Side-chain swaps in a nanobody against a hemerythrin family protein

The surface this nanobody covers is made of two helical stretches and a short loop on a hemerythrin family protein from Eubacteriales. It mixes aromatic and aliphatic side chains with polar and charged ones. Every structure and binding outcome here is a computer prediction, and none is a measurement.

Target sequence: MVSTWNNAFEIGIETIDAQHKELFRMLRDLEQMVLTKCSQYEYNDFVKLICEVRDYSTYHFYEEEKIMEVTEFLELDNHRKQHIAFKEEINKINYIQLEKEPLPIINELKSYIELWIMQHMLLEDTKLRTYTHKLTKN

Starting nanobody: QVQLQESGGGLVQAGGSLRLSCAVSGIDFDAAMLYWYRQAPGKQRELVAIIPSERNPQYADSAKGRFTISRDNTKNTVYLQMDNLKPEDTAVYYCNAYHRGRSYWGQGTQVTVSS

Predicted complex (target, then binder):
């Protein structure tokens, strides 16, 4: 289980590394919500964090895919499919149930983000390290 | 200044239909999450339907199969089409928009369903 950002996740591209660190912050917020059984939070607090995750994914995936395009990253098409799957998972969140009983929804999102960090960010995004030389100035 | 203005309420006989509209200004409507709530006399306000910015509508059990929420981003307007209305649907219906950490409420429109 991942709990904090560390150098194993570092790609070497400042904007991407900063964006990856932001996802860890969102995970920590989700962990706090689950730890307290959502007792210190209101409906709009959950919606705010979910919207942050959604907005993050749109912005971050666009920036990451542009870099992969410029560097001719060989697995770009597979990477885009994984990004689409992430967005679809966020879009499935049941806001009616979130209002009634937030904890199961928040816990499921937390678990999904944990898996995403380990299976996508650590295993797939770090392959970009070997392509960073193609971003240097002429 | 954010403003939400509901319209389309009124008196209708059981089994009838109404279409509620809510015009929204002062926020980025395309990014907003849009809700319909209702409050019957002496009861707590309850969520009826939601349409997120990705247009994946969701409904409370009391509304499923009878009500349809939709949005027109060119008119900054959210709608609630209410079909097969029942006397228990009588309530003040409120539009709500969530955007960037804040919720905004309309003043409500009365729906009365006579038996």
């Amino acid at each position: 289980m991942v709990s904090t950002w560390n150098n194993a996740f570092e790609i070497g591209i400042e904007t991407i590394d900063a964006q990856h660190k932001e996802l860890f912050r969102m995970l920590r917020d989700l962990e706090q919500m689950v730890l307290t059984k959502c007792s210190q939070y209101e409906y709009n607090d959950f919606v705010k964090l979910i919207c942050e995750v959604r907005d993050y994914s749109t912005y971050h995936f666009y920036e990451e895919e542009k870099i992969m395009e410029v560097t001719e990253f060989l697995e770009l098409d597979n990477h885009r499919k994984q990004h689409i799957a992430f967005k679809e998972e966020i879009n499935k969140i049941n806001y009616i149930q979130l209002e009634k009983e937030p904890l199961p929804i928040i816990n499921e999102l937390k678990s999904y983000i944990e898996l995403w960090i380990m299976q996508h960010m650590l295993l797939e995004d770090t392959k970009l390290r070997t392509y960073t030389h193609k971003l240097t100035k002429n | 200044q954010v403003q939400l203005q509901e319209s389309g309420g009124g008196l209708v006989q059981a089994g009838g239909s109404l279409r509620l509209s809510c015009a929204v200004s002062g926020i980025d409507f395309d990014a907003a999450m849009l809700y319909w709530y209702r409050q019957a006399p002496g009861k707590q306000r309850e969520l009826v339907a939601i349409i997120p910015s990705e247009r994946n509508p969701q409904y409370a059990d009391s509304a499923k199969g009878r009500f349809t929420i939709s949005r027109d981003n060119t008119k900054n307007t959210v709608y609630l089409q209410m079909d097969n209305l029942k006397p228990e649907d009588t309530a003040v219906y409120y539009c709500n928009a969530y955007h960037r950490g804040r919720s905004y409420w309309g003043q409500g429109t009365q729906v009365t369903v006579s038996s």

Residues are numbered sequentially along each chain, not by an antibody scheme. Of the binder's three loops, CDR1 meets target Tyr43, Val47 and Tyr95, CDR2 spans target Arg54 and the stretch from Asn91 to Ile96, and CDR3 lies against target Asn44, Val47 and Lys48. Each mutant is built on the running best, initially the starting design, and compared with it. Its swaps carry forward only if it takes over that role.

1. Does the S53K+Q58F mutant hold onto the target as well as before? Prediction: no, it holds on far less well. In CDR2, Ser53 hydrogen-bonds to target Arg54, while Gln58 bonds to the target backbone at Ile93, Tyr95 and Ile96. The mutant has no reliable placement on the target. Lysine may repel the arginine, and a phenylalanine side chain cannot make those bonds, but either swap could be responsible.

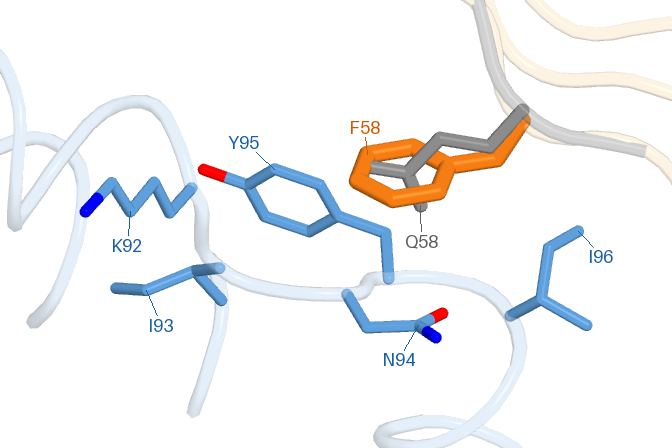
Q58F near target Ile93, Tyr95 and Ile96, with the mutant laid onto the earlier pose, the old side chain gray, the new one orange and target residues blue. Here and below, any dashes link polar atoms that lie close in one sampled model; the text follows the consensus of the predictions, so the two can differ.

2. Is Y35L worth pursuing for binding? Prediction: no, it binds far worse. Tyr35 in CDR1 both rests against target Tyr43 and hydrogen-bonds to it. Leucine has neither the reach nor the hydroxyl, which may be why no convincing complex emerges.

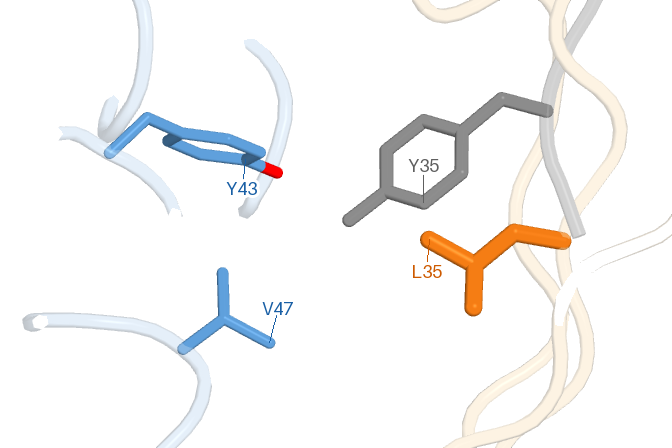
Y35L beside target Tyr43 and Val47.

3. Does Y98D hurt or help binding? Prediction: it hurts a great deal. Tyr98 in CDR3 lies across target Asn44, Val47 and Lys48 and hydrogen-bonds to the Lys48 backbone. With aspartate, the binder's position becomes uncertain. A short, charged group is probably a poor substitute for a broad ring, since it covers less surface and is costly to pull out of water.

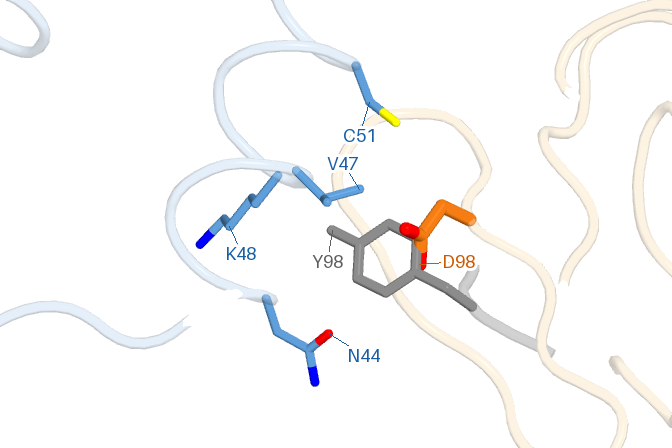
Y98D with target Asn44, Val47, Lys48 and Cys51.

4. Does the Y35Q mutant keep its grip on the target? Prediction: no, it holds on less well. Glutamine preserves the hydrogen bond to target Tyr43 but loses the packing, suggesting that the ring itself matters. Elsewhere, binder Glu54 and Tyr98 stop packing against target Asn91 and Lys48, respectively, and binder Ser103 loses its bond to target Asn44.

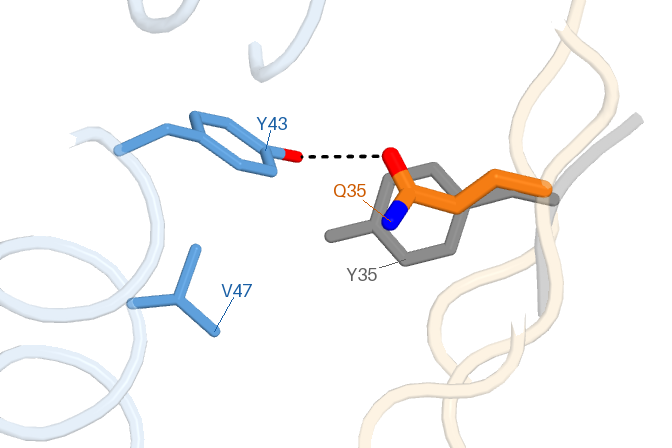
Y35Q next to target Tyr43 and Val47.

5. Is S53N+Y98F worth pursuing? Prediction: yes, it binds better, and it becomes the running best. Binder Phe98 gives up the backbone hydrogen bond but keeps the ring's packing and extends it to target Cys51, which binder Met33 now also meets. Binder Asn53 trades the bond to target Arg54 for a glancing contact with target Asn91, where binder Glu54 no longer packs. A more hydrophobic ring may suit the valine and cysteine, though the two swaps' effects cannot be separated.

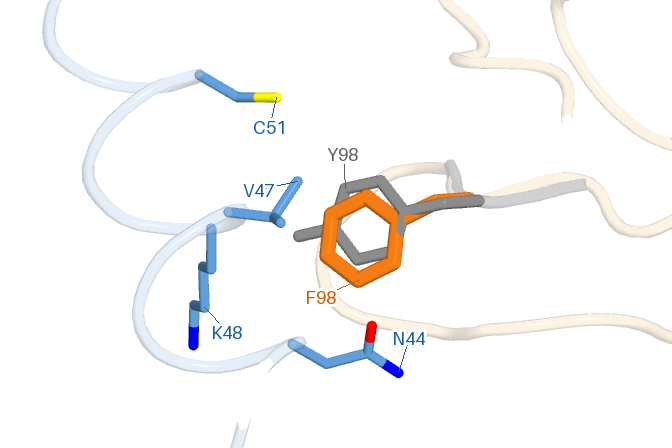
Y98F with target Asn44, Val47, Lys48 and Cys51.

6. Does N53S+N56Q hurt or help binding? Prediction: it hurts. The restored binder Ser53 only grazes target Arg54. Nearby in CDR2, Asn56 hydrogen-bonds to the backbone of target Asn91, whereas glutamine, one carbon longer, just brushes that residue. The loss could come from this bond, from the return to serine, or from both.

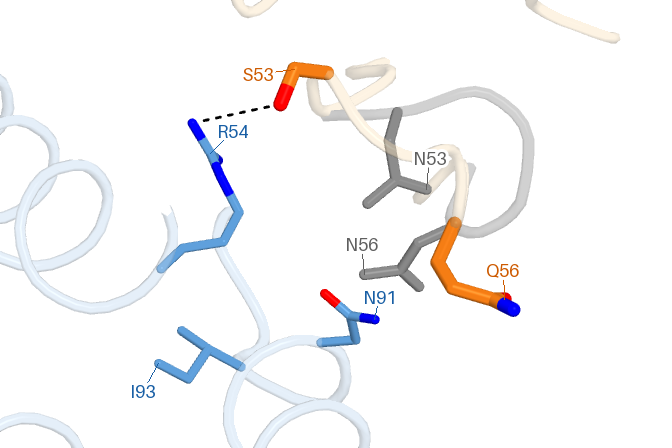
N53S+N56Q near target Arg54, Asn91 and Ile93.

7. Does the N53L mutant hold on as well as before? Prediction: yes, and even better, making it the running best. Where asparagine hardly reaches target Asn91, leucine packs against target Arg54. Arginine has a hydrocarbon stem behind its charged tip, which plausibly suits a nonpolar neighbour. Binder Glu54 also regains its packing on target Asn91. The gain comes even though binder Met33 leaves target Cys51 and binder Asn56 loses its backbone bond.

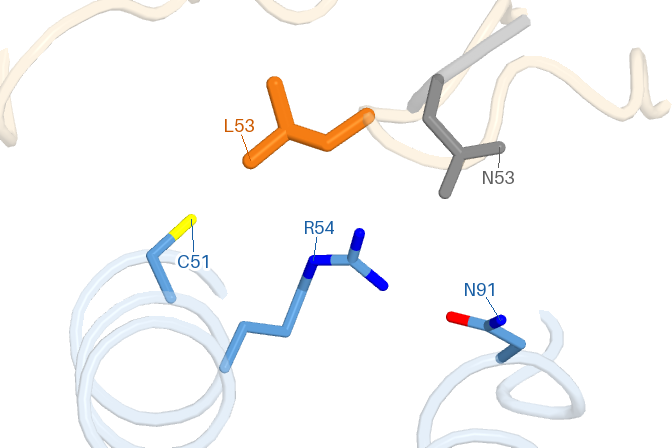
N53L among target Cys51, Arg54 and Asn91.

8. Is P52V worth pursuing for binding? Prediction: no, it binds far worse. Proline and valine both pack against target Tyr95 from this CDR2 position, and binder Asn56 even recovers its bond to the backbone of target Asn91. The contacts don't explain the drop. Proline's ring restricts the backbone, so it may hold the loop in a useful shape.

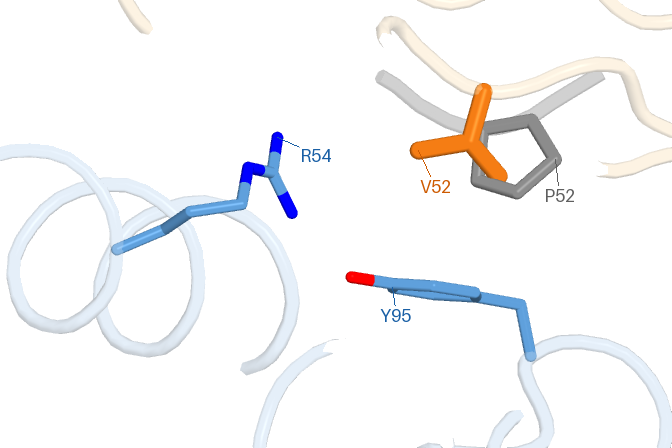
P52V with target Arg54 and Tyr95.

9. Does Y35N+I50L help binding or hurt it? Prediction: it hurts. Binder Asn35 makes no lasting contact, giving up both interactions with target Tyr43. In CDR2, Leu50 sits against target Tyr95 and Ile96 as isoleucine does, and Glu54 adds packing on target Arg54. The missing tyrosine is the likelier cause, given the other swaps at 35, although leucine could contribute.

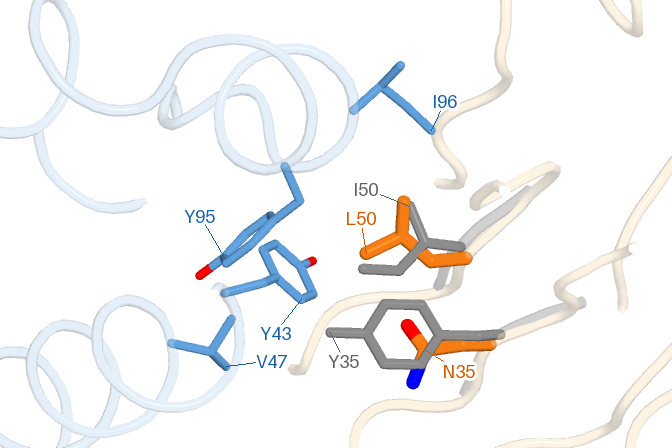
Y35N+I50L with target Tyr43, Val47, Tyr95 and Ile96.

10. Does P52V+H99Y hold the target as well as the running best does? Prediction: no, it holds on less well. Binder Val52 still meets target Tyr95, and neither histidine nor tyrosine at CDR3 position 99 steadily touches the target. Binder Phe98 picks up target Cys51, while binder Glu54 leaves target Asn91. The setback is smaller than with P52V alone, for no clear reason.

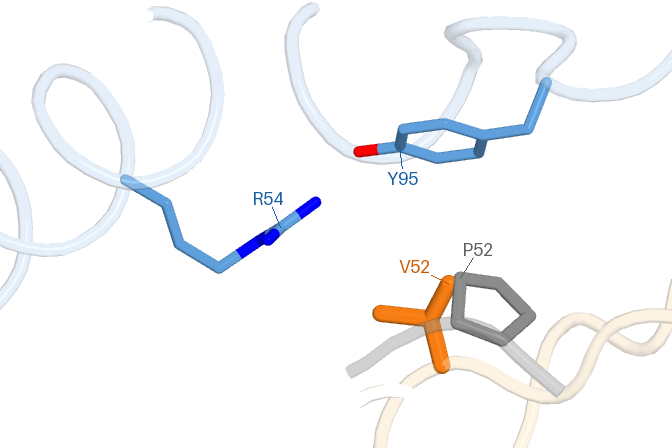
The P52V swap of this pair, near target Arg54 and Tyr95.

11. Is D28I+P52V worth taking further? Prediction: no, it binds worse. Position 28 in CDR1 has no stable contact with the target as either aspartate or isoleucine. Binder Val52 keeps its place against target Tyr95, but binder Glu54 slips off target Asn91. Losing the proline is again a plausible cause.

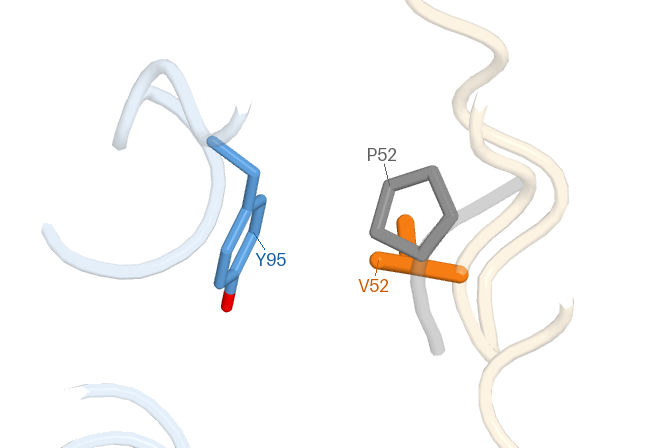
P52V beside target Tyr95.

12. Does P52V+R102D hurt or help binding? Prediction: it hurts. Reversing the charge at CDR3 position 102 neither makes nor breaks a steady contact there, and binder Val52 still meets target Tyr95. At target Asn91, binder Asn56 regains its backbone bond as binder Glu54 loses its packing. None of the three companion swaps fully makes up for P52V.

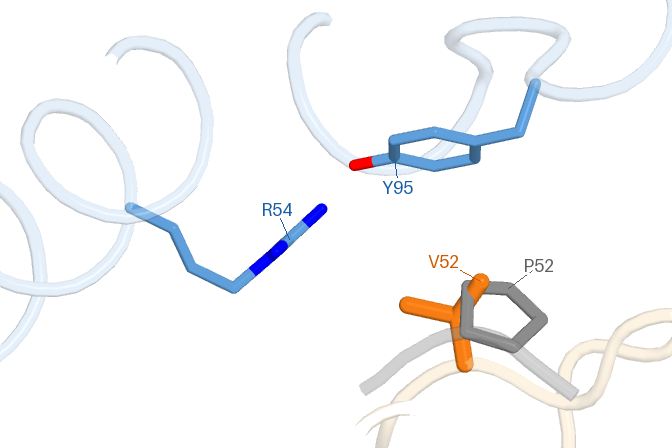
P52V shown with target Arg54 and Tyr95.

13. Does the G101W mutant hold on as well as before? Prediction: no, it holds on far less well. Gly101 in CDR3 only skims target Lys48, whereas tryptophan packs against target Lys48, Cys51 and Glu52. The added contact doesn't account for the result. Glycine allows backbone angles that other residues resist, so the loop may need its flexibility or its small size.

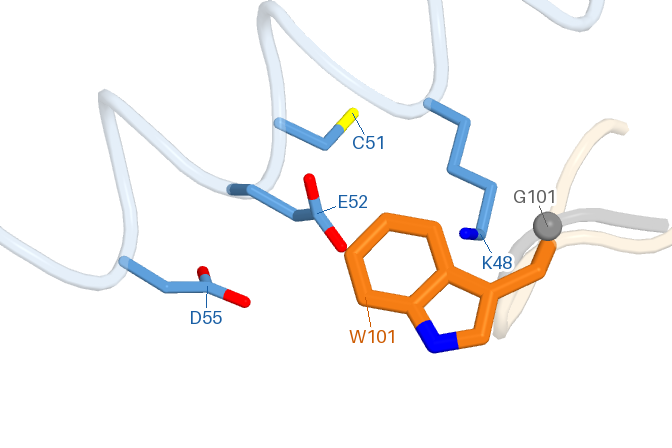
G101W with target Lys48, Cys51, Glu52 and Asp55.

14. Is Y35L+F98T worth pursuing? Prediction: no, it binds worse. Binder Leu35 loses target Tyr43 and merely brushes Val47, while binder Thr98 meets target Lys48 and Cys51 but gives up Asn44 and Val47. The whole binder shifts: its Ala31 backbone bonds to target Arg54, and its Met33 reaches target Cys51 and Arg54. Binder Leu47 and Glu54 part from target Glu99 and Asn91, respectively. The new contacts apparently cannot replace two aromatic rings.

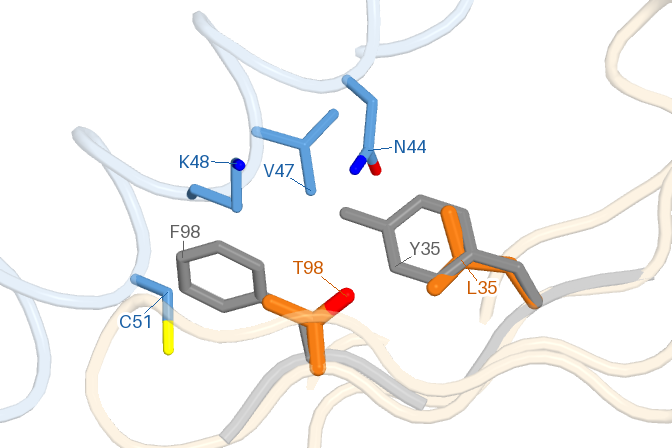
Y35L+F98T with target Asn44, Val47, Lys48 and Cys51, the old binder laid onto the new pose.

15. Does E54D hurt or help binding? Prediction: neither, so the running best keeps Glu54. This CDR2 glutamate forms a salt bridge with target Arg54 and rests against target Asn91. The shorter aspartate retains only the Asn91 contact. The direct bridge therefore seems dispensable, at least while a negative charge remains nearby.

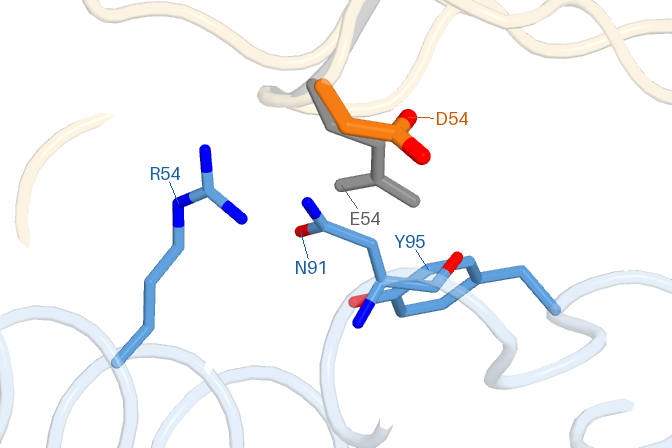
E54D near target Arg54, Asn91 and Tyr95.

16. Does the I50V mutant keep its hold on the target? Prediction: yes, about as well as before, and Ile50 stays in the running best. Valine, one carbon smaller, keeps the contact with target Ile96 but no longer reaches target Tyr95. That contact may matter little because binder Met33, Pro52 and Gln58 also lie against the same tyrosine.

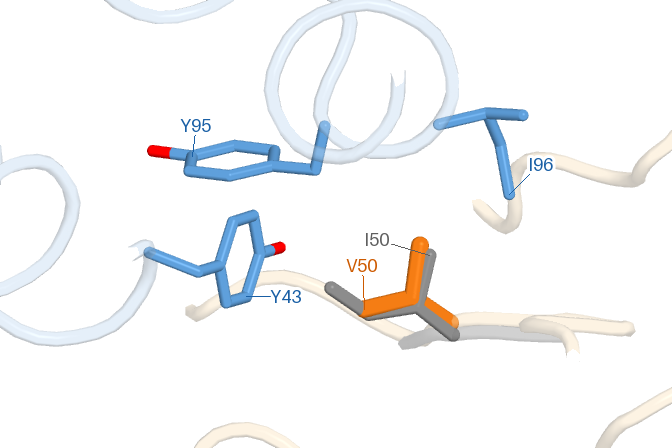
I50V with target Tyr43, Tyr95 and Ile96.

17. Is E54I worth pursuing for binding? Prediction: no, it binds far worse. Isoleucine replaces the glutamate that pairs with target Arg54 and touches target Asn91, and the binder can no longer be placed with confidence. Since aspartate is tolerated without the salt bridge, the likelier problem is a branched, nonpolar side chain in a spot suited to an acidic or polar one.

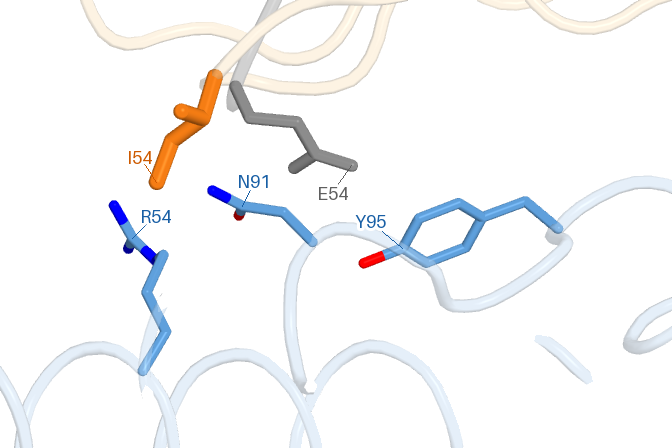
E54I near target Arg54, Asn91 and Tyr95.

18. Does D30S+L53S hurt or help binding? Prediction: it hurts. Position 30 in CDR1 has no steady partner before or after, while binder Ser53 reduces leucine's packing on target Arg54 to a faint touch. Binder Met33 regains target Cys51, and binder Asn56 its bond to the backbone of target Asn91, without making up the difference. The lost leucine is the more obvious suspect, though D30S is not tested alone.

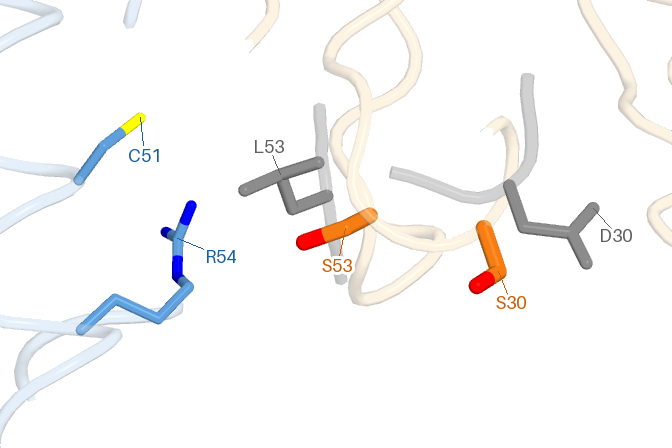
D30S+L53S with target Cys51 and Arg54.

The best design overall is mutant 7, which differs from the start by S53L+Y98F, with position 53 passing through asparagine on the way. It is predicted to bind far better than the starting nanobody, and its modelled interface carries moderate confidence.

Final nanobody: QVQLQESGGGLVQAGGSLRLSCAVSGIDFDAAMLYWYRQAPGKQRELVAIIPLERNPQYADSAKGRFTISRDNTKNTVYLQMDNLKPEDTAVYYCNAFHRGRSYWGQGTQVTVSS

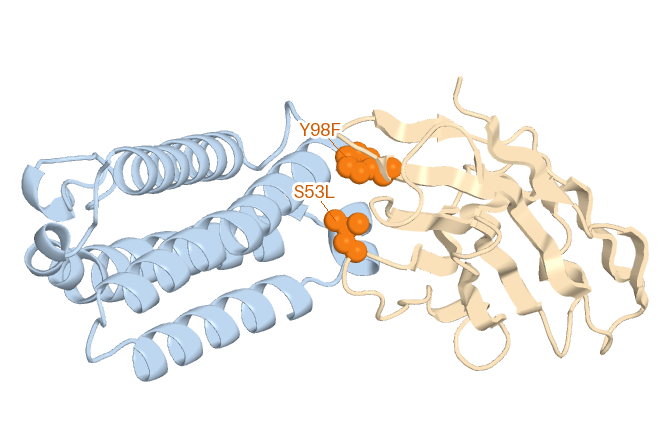
The whole final complex, with the target pale blue, the binder pale orange and the changed side chains, Leu53 and Phe98, as orange spheres.

So what does this target want from a binder? Along the helix bearing target Tyr43 and Val47, the predictions favor two aromatic rings. Binder Tyr35 supplies both packing and a hydrogen bond to target Tyr43, and binder Phe98 covers target Asn44, Val47 and Lys48. Every mutant that removes either ring fares worse, although phenylalanine's edge over tyrosine at 98 is never isolated.

Around target Arg54, they favor a nonpolar leucine at binder position 53 next to an acidic residue at 54, either glutamate or aspartate. At target Tyr95 and Ile96, they favor keeping binder Pro52, with isoleucine or valine at 50. Binder Met33 and framework Leu47 add packing, and Gln58 and Ser103 add hydrogen bonds, but none of these four is tested on its own.

The predictions argue against a smaller, nonaromatic side chain at binder position 35 or 98, valine at 52, isoleucine at 54, tryptophan at 101, and lysine at 53 combined with phenylalanine at 58. They also counsel care with loop prolines and glycines, where a swap can keep or add contacts and still weaken the expected binding.